# Fitting a minibinder to a JAB domain-containing protein

A leucine near the start of a target helix offers a greasy foothold, with polar loop residues on one side and an arginine-rich helix and strand nearby. The target is a JAB domain-containing protein from a Gemmataceae bacterium, possibly one domain of it. An 82-residue minibinder meets it with its second and third helices. All structures and binding outcomes here are computed predictions, not measurements.

Target: MSLLDDQIIRSSLLQAWAESKPGTFEAHEEGGFILRDTDGALRVERWPRGGQNEIFVPLHPGGKRGDATIVATFHTHPNVGPDFQQEPSLTDIRAVRDDAELSHAEFEGEYVISHEQVYRIETDGRVRTIGETKTVLKID

Starting binder: SREEELARVREQLKEAKDAYLEQFAGTRNEEEQEELRNAYLFEAMEILDAAPGLSESQKEVEFNKAQASAREDVRELERQLQ

A model of the two together, with the target as the first chain:
Amino acid sequence: MSLLDDQIIRSSLLQAWAESKPGTFEAHEEGGFILRDTDGALRVERWPRGGQNEIFVPLHPGGKRGDATIVATFHTHPNVGPDFQQEPSLTDIRAVRDDAELSHAEFEGEYVISHEQVYRIETDGRVRTIGETKTVLKID
Amino acid sequence: SREEELARVREQLKEAKDAYLEQFAGTRNEEEQEELRNAYLFEAMEILDAAPGLSESQKEVEFNKAQASAREDVRELERQLQ
Repeated sequence: MSLLDDQIIRSSLLQAWAESKPGTFEAHEEGGFILRDTDGALRVERWPRGGQNEIFVPLHPGGKRGDATIVATFHTHPNVGPDFQQEPSLTDIRAVRDDAELSHAEFEGEYVISHEQVYRIETDGRVRTIGETKTVLKID
Repeated sequence: SREEELARVREQLKEAKDAYLEQFAGTRNEEEQEELRNAYLFEAMEILDAAPGLSESQKEVEFNKAQASAREDVRELERQLQ
């Protein structure tokens, strides 16, 4: 079962996408941790609002937030135009590949939500295309 | 110089993209196409890692341009192969 098949996770990602104001002059990055609590429940912990090309990632020693395990991260690429791209940036890829606190087996990588596609950056720096955003997030 | 290093990087990125597009055109298998794209991304990162005279900001710009350019050329290639 994919994390994105979970309705709580999918709804949280849709909310973050909407909050990022995609395609507008107010567009900004939103993101968060996808956490698994000790009872197995999934939830999202949002990061502080980002800028046009940056977002702050809170400290996560041991791949955890409190007692919850980080099983994925995500952020949005809501900007359009020639100075912006939908794909993960070099900085995005390096941030995932080089984060020693996210090397644990349960970490699936970082989802990047864009206008057309959802990508996943994996811990070796590979970028997978998960699918069309409207299909993956079930936007109707 | 920085100008010479940037010109070399851009030439290397173009050569890597051309090789990627040629290989992409040789397969219709989606998993193989994904692997080819990632091989191109890894090569681009190596090229930029070998350019210490470029700032991290300039490396970001060049990587992102190369990725976007490759995506556009792949889309054009796909249209031509219909």

Each mutant is made from the running best and compared with it. Mutations are always in the binder.

## The Gln85–Thr91 stretch and the Arg126 strand

What happens if Asn64, on helix 3, goes to Ala? The asparagine hydrogen-bonds to target Gln85 and the Leu90 backbone, and rests against Ser89.

Result: Predicted affinity rises, and this becomes the running best. Ala64 only grazes Gln85, while binder Glu60 now lies against target Leu90. Alanine suits a helix, and its small size may let its neighbors settle, outweighing the lost hydrogen bonds.

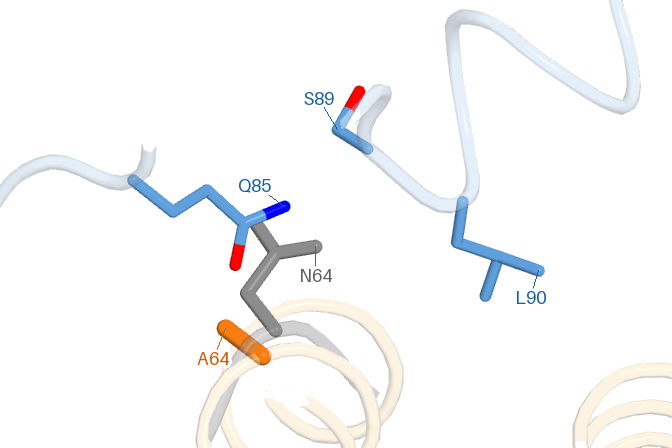
Asn64 to Ala beside Gln85, Ser89 and Leu90, with the old side chain gray, the new one orange and target residues blue. In every panel, a dashed line is a polar contact in that particular model; some don't hold up in repeat predictions, and the text doesn't count them.

How about Glu35 to Gln with Glu60 to Met? Glu35, on helix 2, forms a salt bridge with target Arg126. Glu60, on helix 3, touches Leu90 and hydrogen-bonds to the side chain and backbone of Thr91.

Result: The calculation strongly disfavors the pair. Gln35 has no lasting partner, Met60 hardly reaches Leu90 or Thr91, and helix 2 loses several strand contacts. Either mutation could be responsible.

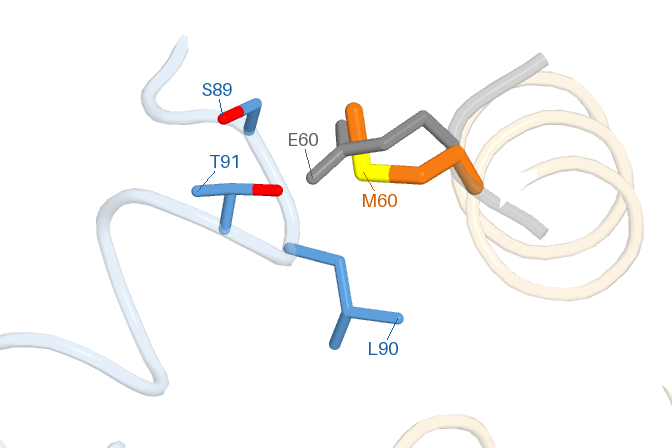
Glu60 to Met near target Ser89, Leu90 and Thr91.

Suppose the same Arg126 and Thr91 partners are changed differently, Glu35 to Trp and Glu60 to Thr?

Result: Predicted affinity falls. Trp35 finds no regular contact, and Thr60 only brushes Leu90 and Thr91. The missing salt bridge is a suspect, though the two effects cannot be separated.

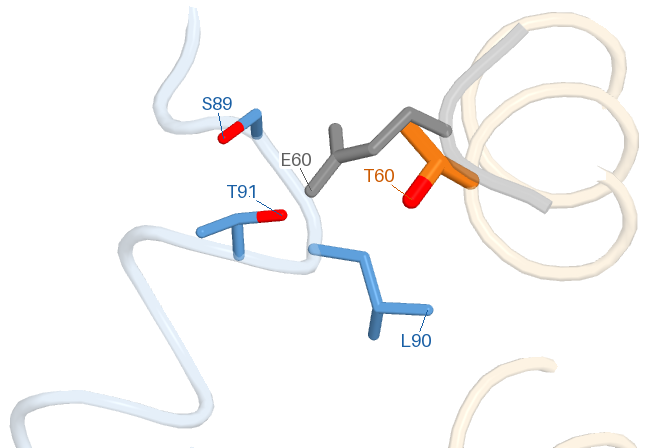
Glu60 to Thr near target Ser89, Leu90 and Thr91.

What does Glu35 to Lys do alone, reversing the charge that pairs with Arg126?

Result: It is predicted to destabilize the complex. Lys35 makes no stable contact, and nothing else shifts appreciably. Gln, Trp and Lys all lose the salt bridge, which suggests that Arg126 wants an acid opposite it.

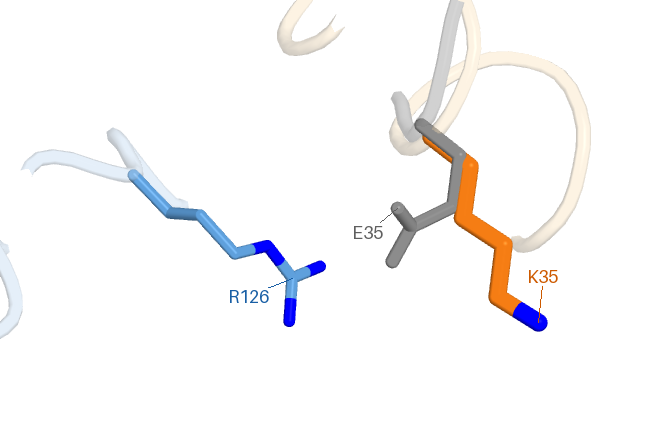
Glu35 to Lys beside target Arg126.

What of Glu34 to Asn with Phe63 to Met? Glu34, on helix 2, lies along target Arg128 and hydrogen-bonds to the Thr129 backbone. Phe63, on helix 3, covers Ser89, Leu90 and Ile93.

Result: The pair is predicted to be severely damaging. The binder cannot be placed reliably, so there are no new contacts to read. Shorter reach at 34 or loss of the ring at 63 might contribute.

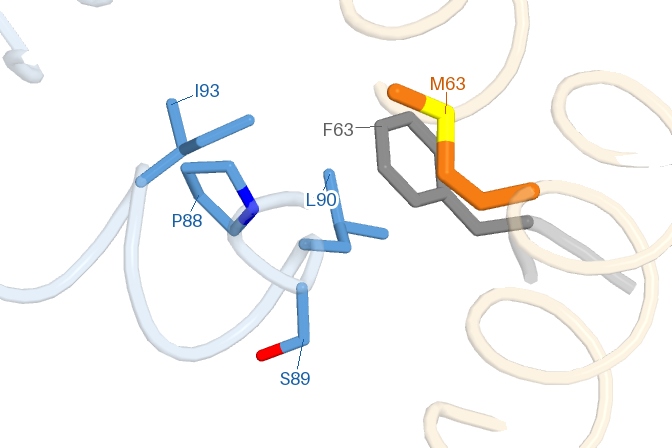
Phe63 to Met near target Pro88, Ser89, Leu90 and Ile93.

## Glu87, Thr91 and the nonpolar patch

Late in helix 3, Arg71 lies against target Glu87 and forms a salt bridge with it. What follows from Arg71 to Tyr?

Result: The calculation disfavors it. Tyr71 still touches Glu87 but cannot pair with its charge, the likely cost. Helix 2 also loses some strand contacts while gaining others.

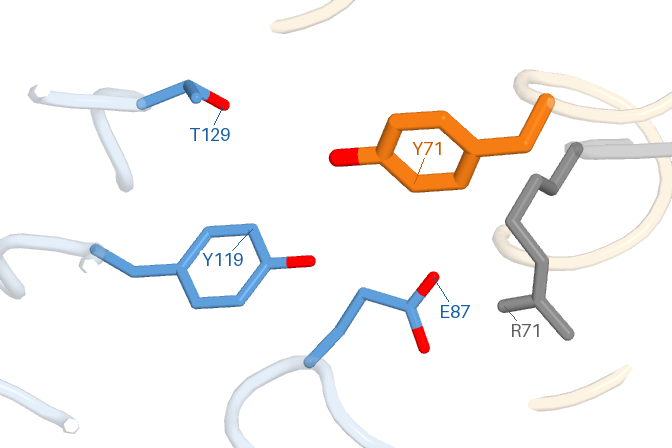
Arg71 to Tyr with target Glu87, Tyr119 and Thr129.

What if Glu34 goes to Lys and Glu60 to Leu? These acids hydrogen-bond to the Thr129 backbone and to Thr91, respectively.

Result: Predicted affinity is about unchanged, and the running best stays. Lys34 rests on Thr129 and Leu60 on Leu90. Binder Arg37 gains a salt bridge to Glu87, and Asn38 a hydrogen bond to Thr129. These may offset the losses, so neither glutamate looks indispensable in this setting.

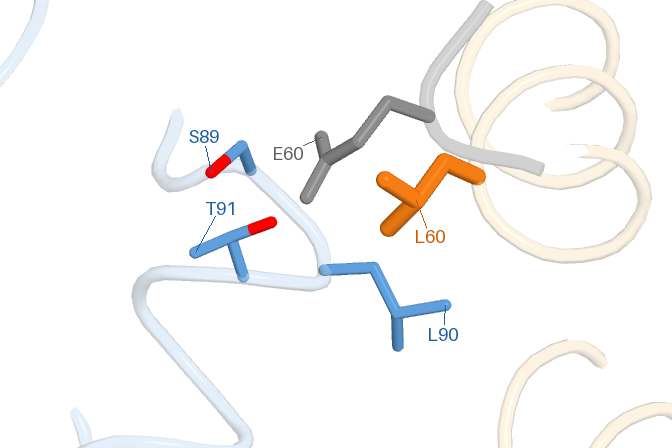
Glu60 to Leu near target Ser89, Leu90 and Thr91.

Consider Leu41 to Gln with Glu60 to Gln. Leu41, on helix 2, sits against target Val127, while Glu60 bonds to Thr91. How do two amides fare?

Result: Predicted affinity falls sharply. Yet Gln60 keeps the Thr91 hydrogen bonds and Gln41 still meets Val127, so their contacts explain little. A polar amide against valine may be costly, and binder Glu34 and Asn38 lose packing along the strand.

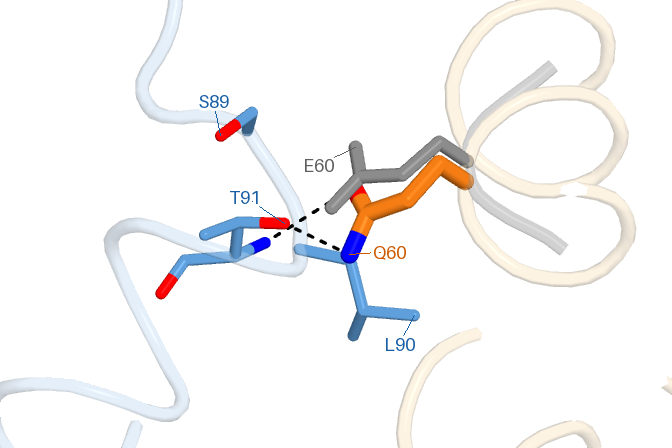
Glu60 to Gln near target Ser89, Leu90 and Thr91.

And Glu60 to Ala with Arg71 to Lys, changing the partners of target Thr91 and Glu87?

Result: The pair is predicted to be tolerated, without displacing the running best. Lys71 keeps the Glu87 salt bridge that tyrosine could not make, suggesting that charge is what matters there. Ala60 scarcely touches Leu90, so the Thr91 hydrogen bonds again appear expendable.

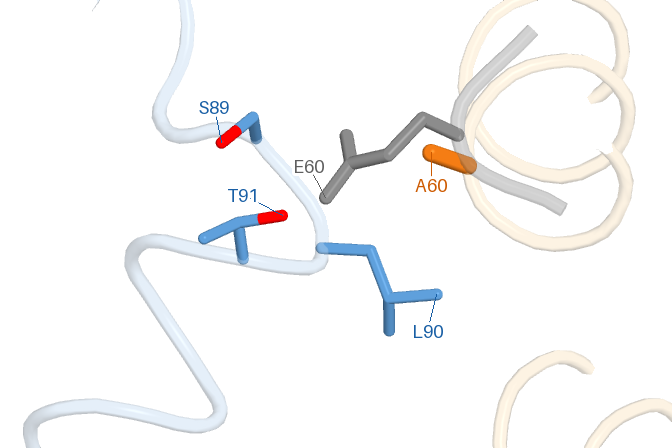
Glu60 to Ala near target Ser89, Leu90 and Thr91.

On helix 2, Leu41 meets target Val127, and Met45 meets Leu90 and Ile93. What comes of Leu41 to Phe with Met45 to Phe?

Result: The calculation is indifferent, and neither mutation is kept. Phe45 spreads across Leu90, Ile93, Arg94 and Arg97. Phe41 leaves Val127, and binder Glu34 and Arg37 lose strand contacts. Gains and losses may cancel.

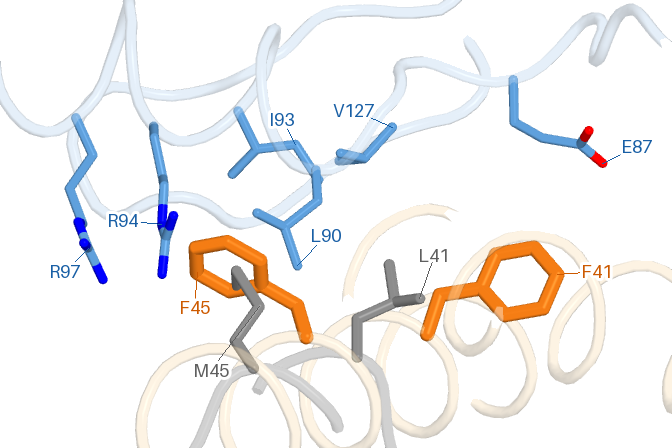
Leu41 to Phe and Met45 to Phe among target Glu87, Leu90, Ile93, Arg94, Arg97 and Val127.

What about Met45 to Ile with Gln67 to Arg? Met45 covers Leu90 and Ile93, and Gln67, on helix 3, hydrogen-bonds to the backbone of target Pro88.

Result: The calculation favors this mutant, and both mutations join the running best. Ile45 keeps the same nonpolar partners. Arg67 retains the Pro88 bond, adds one to Gln85 and forms a salt bridge with Glu87, while binder Asp49 gains one with Arg97. A long cation suits this acidic loop, but neither mutation is tested alone.

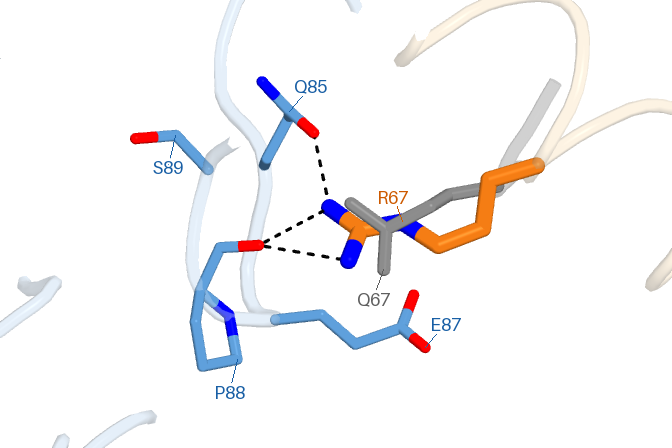
Gln67 to Arg with target Gln85, Glu87, Pro88 and Ser89.

## The binder's tip and the interface rim

Does Ser1 to Gly matter? The serine, at the binder's N-terminus, has no persistent contact with the target.

Result: Predicted affinity holds level, and serine stays. Glycine makes no lasting contact either, which probably explains the indifference.

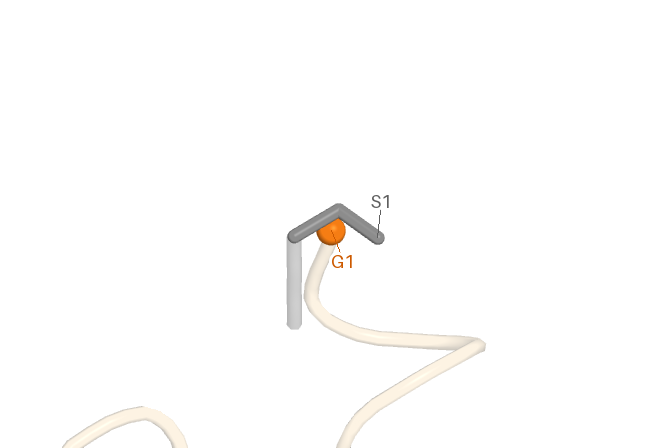
Ser1 to Gly, with no target residue close enough to draw.

What do Tyr40 to Phe and Asp49 to Glu bring to helix 2? Tyr40 has no regular target partner, while Asp49 forms salt bridges with Arg94 and Arg97.

Result: The pair is predicted to stabilize the complex and becomes the running best. Glu49 keeps those bridges and also lies along Arg94, and binder Lys59 no longer sits close to that like charge. Glutamate's extra reach plausibly helps, though Phe40, still off the interface, could act through the binder's fold.

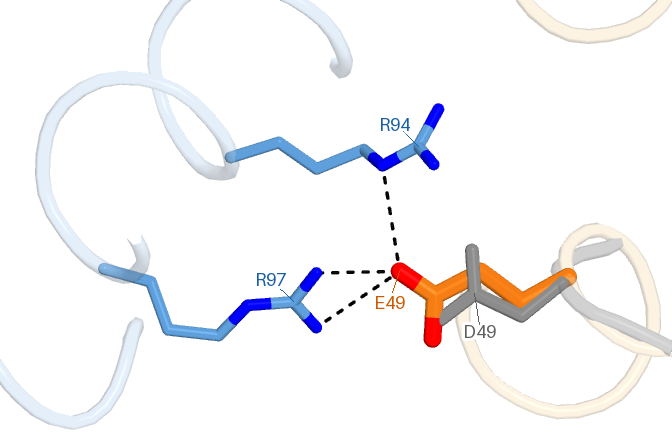
Asp49 to Glu with target Arg94 and Arg97.

Glu34 now forms a salt bridge with target Arg128, besides lying against it and bonding to the Thr129 backbone. What does Glu34 to Leu do?

Result: Predicted affinity drops steeply. Leu34 makes only glancing contact with Arg128. Since Lys was tolerated in an earlier pair and Asn belonged to a heavily disfavored one, the position may need a long side chain with a polar tip, rather than strictly an acid.

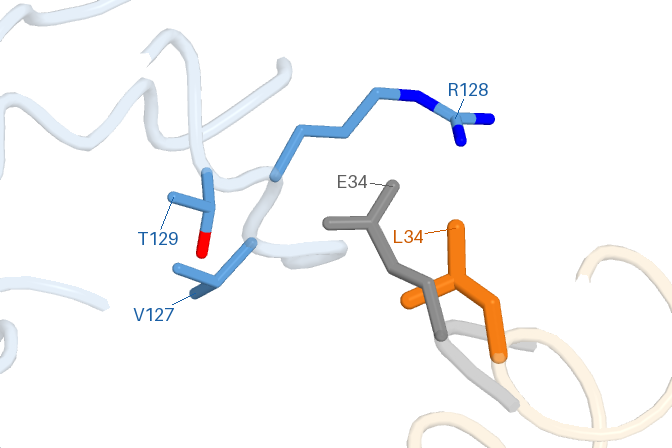
Glu34 to Leu beside target Val127, Arg128 and Thr129.

## Helix 3 along the target's helix and loop

How do Glu56 to His and Arg67 to Tyr fare? Glu56 forms a salt bridge with target Arg94, and Arg67 engages Gln85, Glu87 and Pro88.

Result: The mutant is predicted to be damaging. His56 is only just in reach of Arg94, and Tyr67 merely leans on Glu87. Lost charge pairing is a likely cause, though its share at each position is unknown.

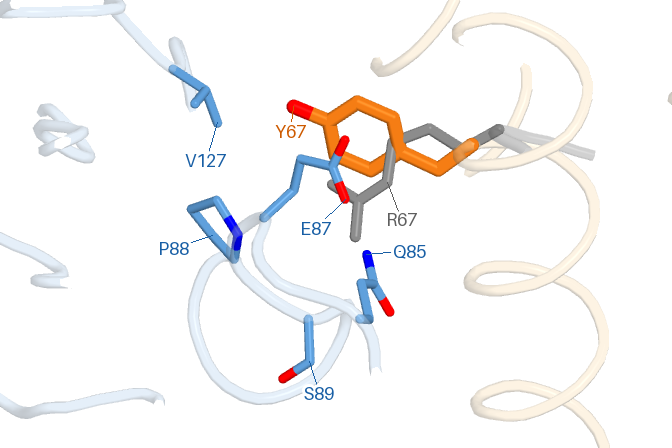
Arg67 to Tyr with target Gln85, Glu87, Pro88, Ser89 and Val127.

What about Glu60 to Ile with Phe63 to Ile? Glu60 now hydrogen-bonds to Gln85, Thr91 and the Leu90 backbone, and Phe63 covers Leu90 and Ile93.

Result: The calculation heavily disfavors the pair. Ile60 only skims Leu90 and Thr91, Ile63 loses Ile93, and binder Arg67 lets go of Gln85. Position 60 accepted Ala and Leu earlier, which casts suspicion on the missing ring, although Phe63 is never changed alone.

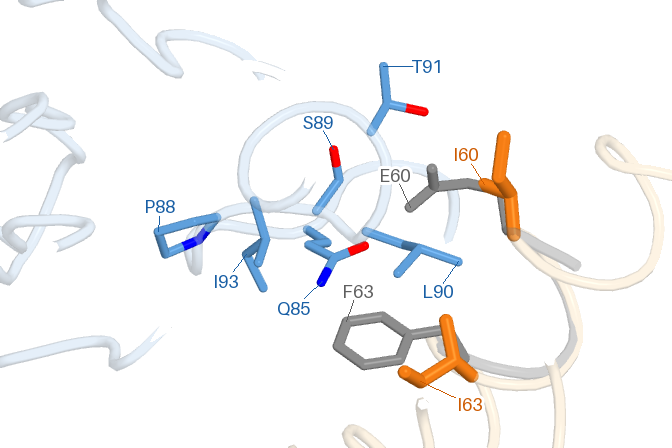
Glu60 to Ile and Phe63 to Ile among target Gln85, Pro88, Ser89, Leu90, Thr91 and Ile93.

## The whole interface

The best design overall carries Tyr40 to Phe, Met45 to Ile, Asp49 to Glu, Asn64 to Ala and Gln67 to Arg. Its predicted affinity is far above that of the start, and its interface is modelled with confidence.

Final binder: SREEELARVREQLKEAKDAYLEQFAGTRNEEEQEELRNAFLFEAIEILEAAPGLSESQKEVEFAKARASAREDVRELERQLQ

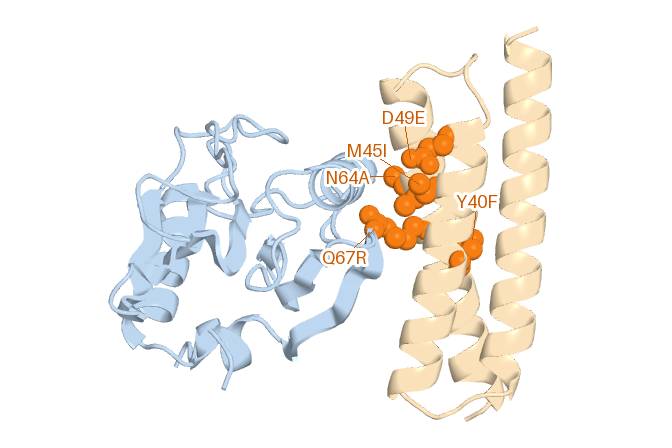
The final complex, with the target pale blue, the binder pale orange and side chains that differ from the start as orange spheres.

What does this target want? The predictions favor a nonpolar center: binder Phe63 and Ile45 over the target's Leu90 patch, Leu41 against Val127, and a small Ala64 beside Gln85. Binder Asn38 and Phe42, never varied, line the target strand around Arg126.

Around that center they favor complementary charges. Binder Glu35 faces Arg126, Glu34 faces Arg128, Glu49 reaches Arg94 and Arg97, and Glu56 also meets Arg94. Target Glu87 suits cations, Arg at 67 and Arg or Lys at 71. Glu60 bonds extensively but is replaceable in some combinations.

The clearest things to avoid, from single mutations, are Leu at 34, Lys at 35 and Tyr at 71. Paired mutations also caution against removing the ring at 63, putting an amide at 41, or stripping the charges from 56 and 67.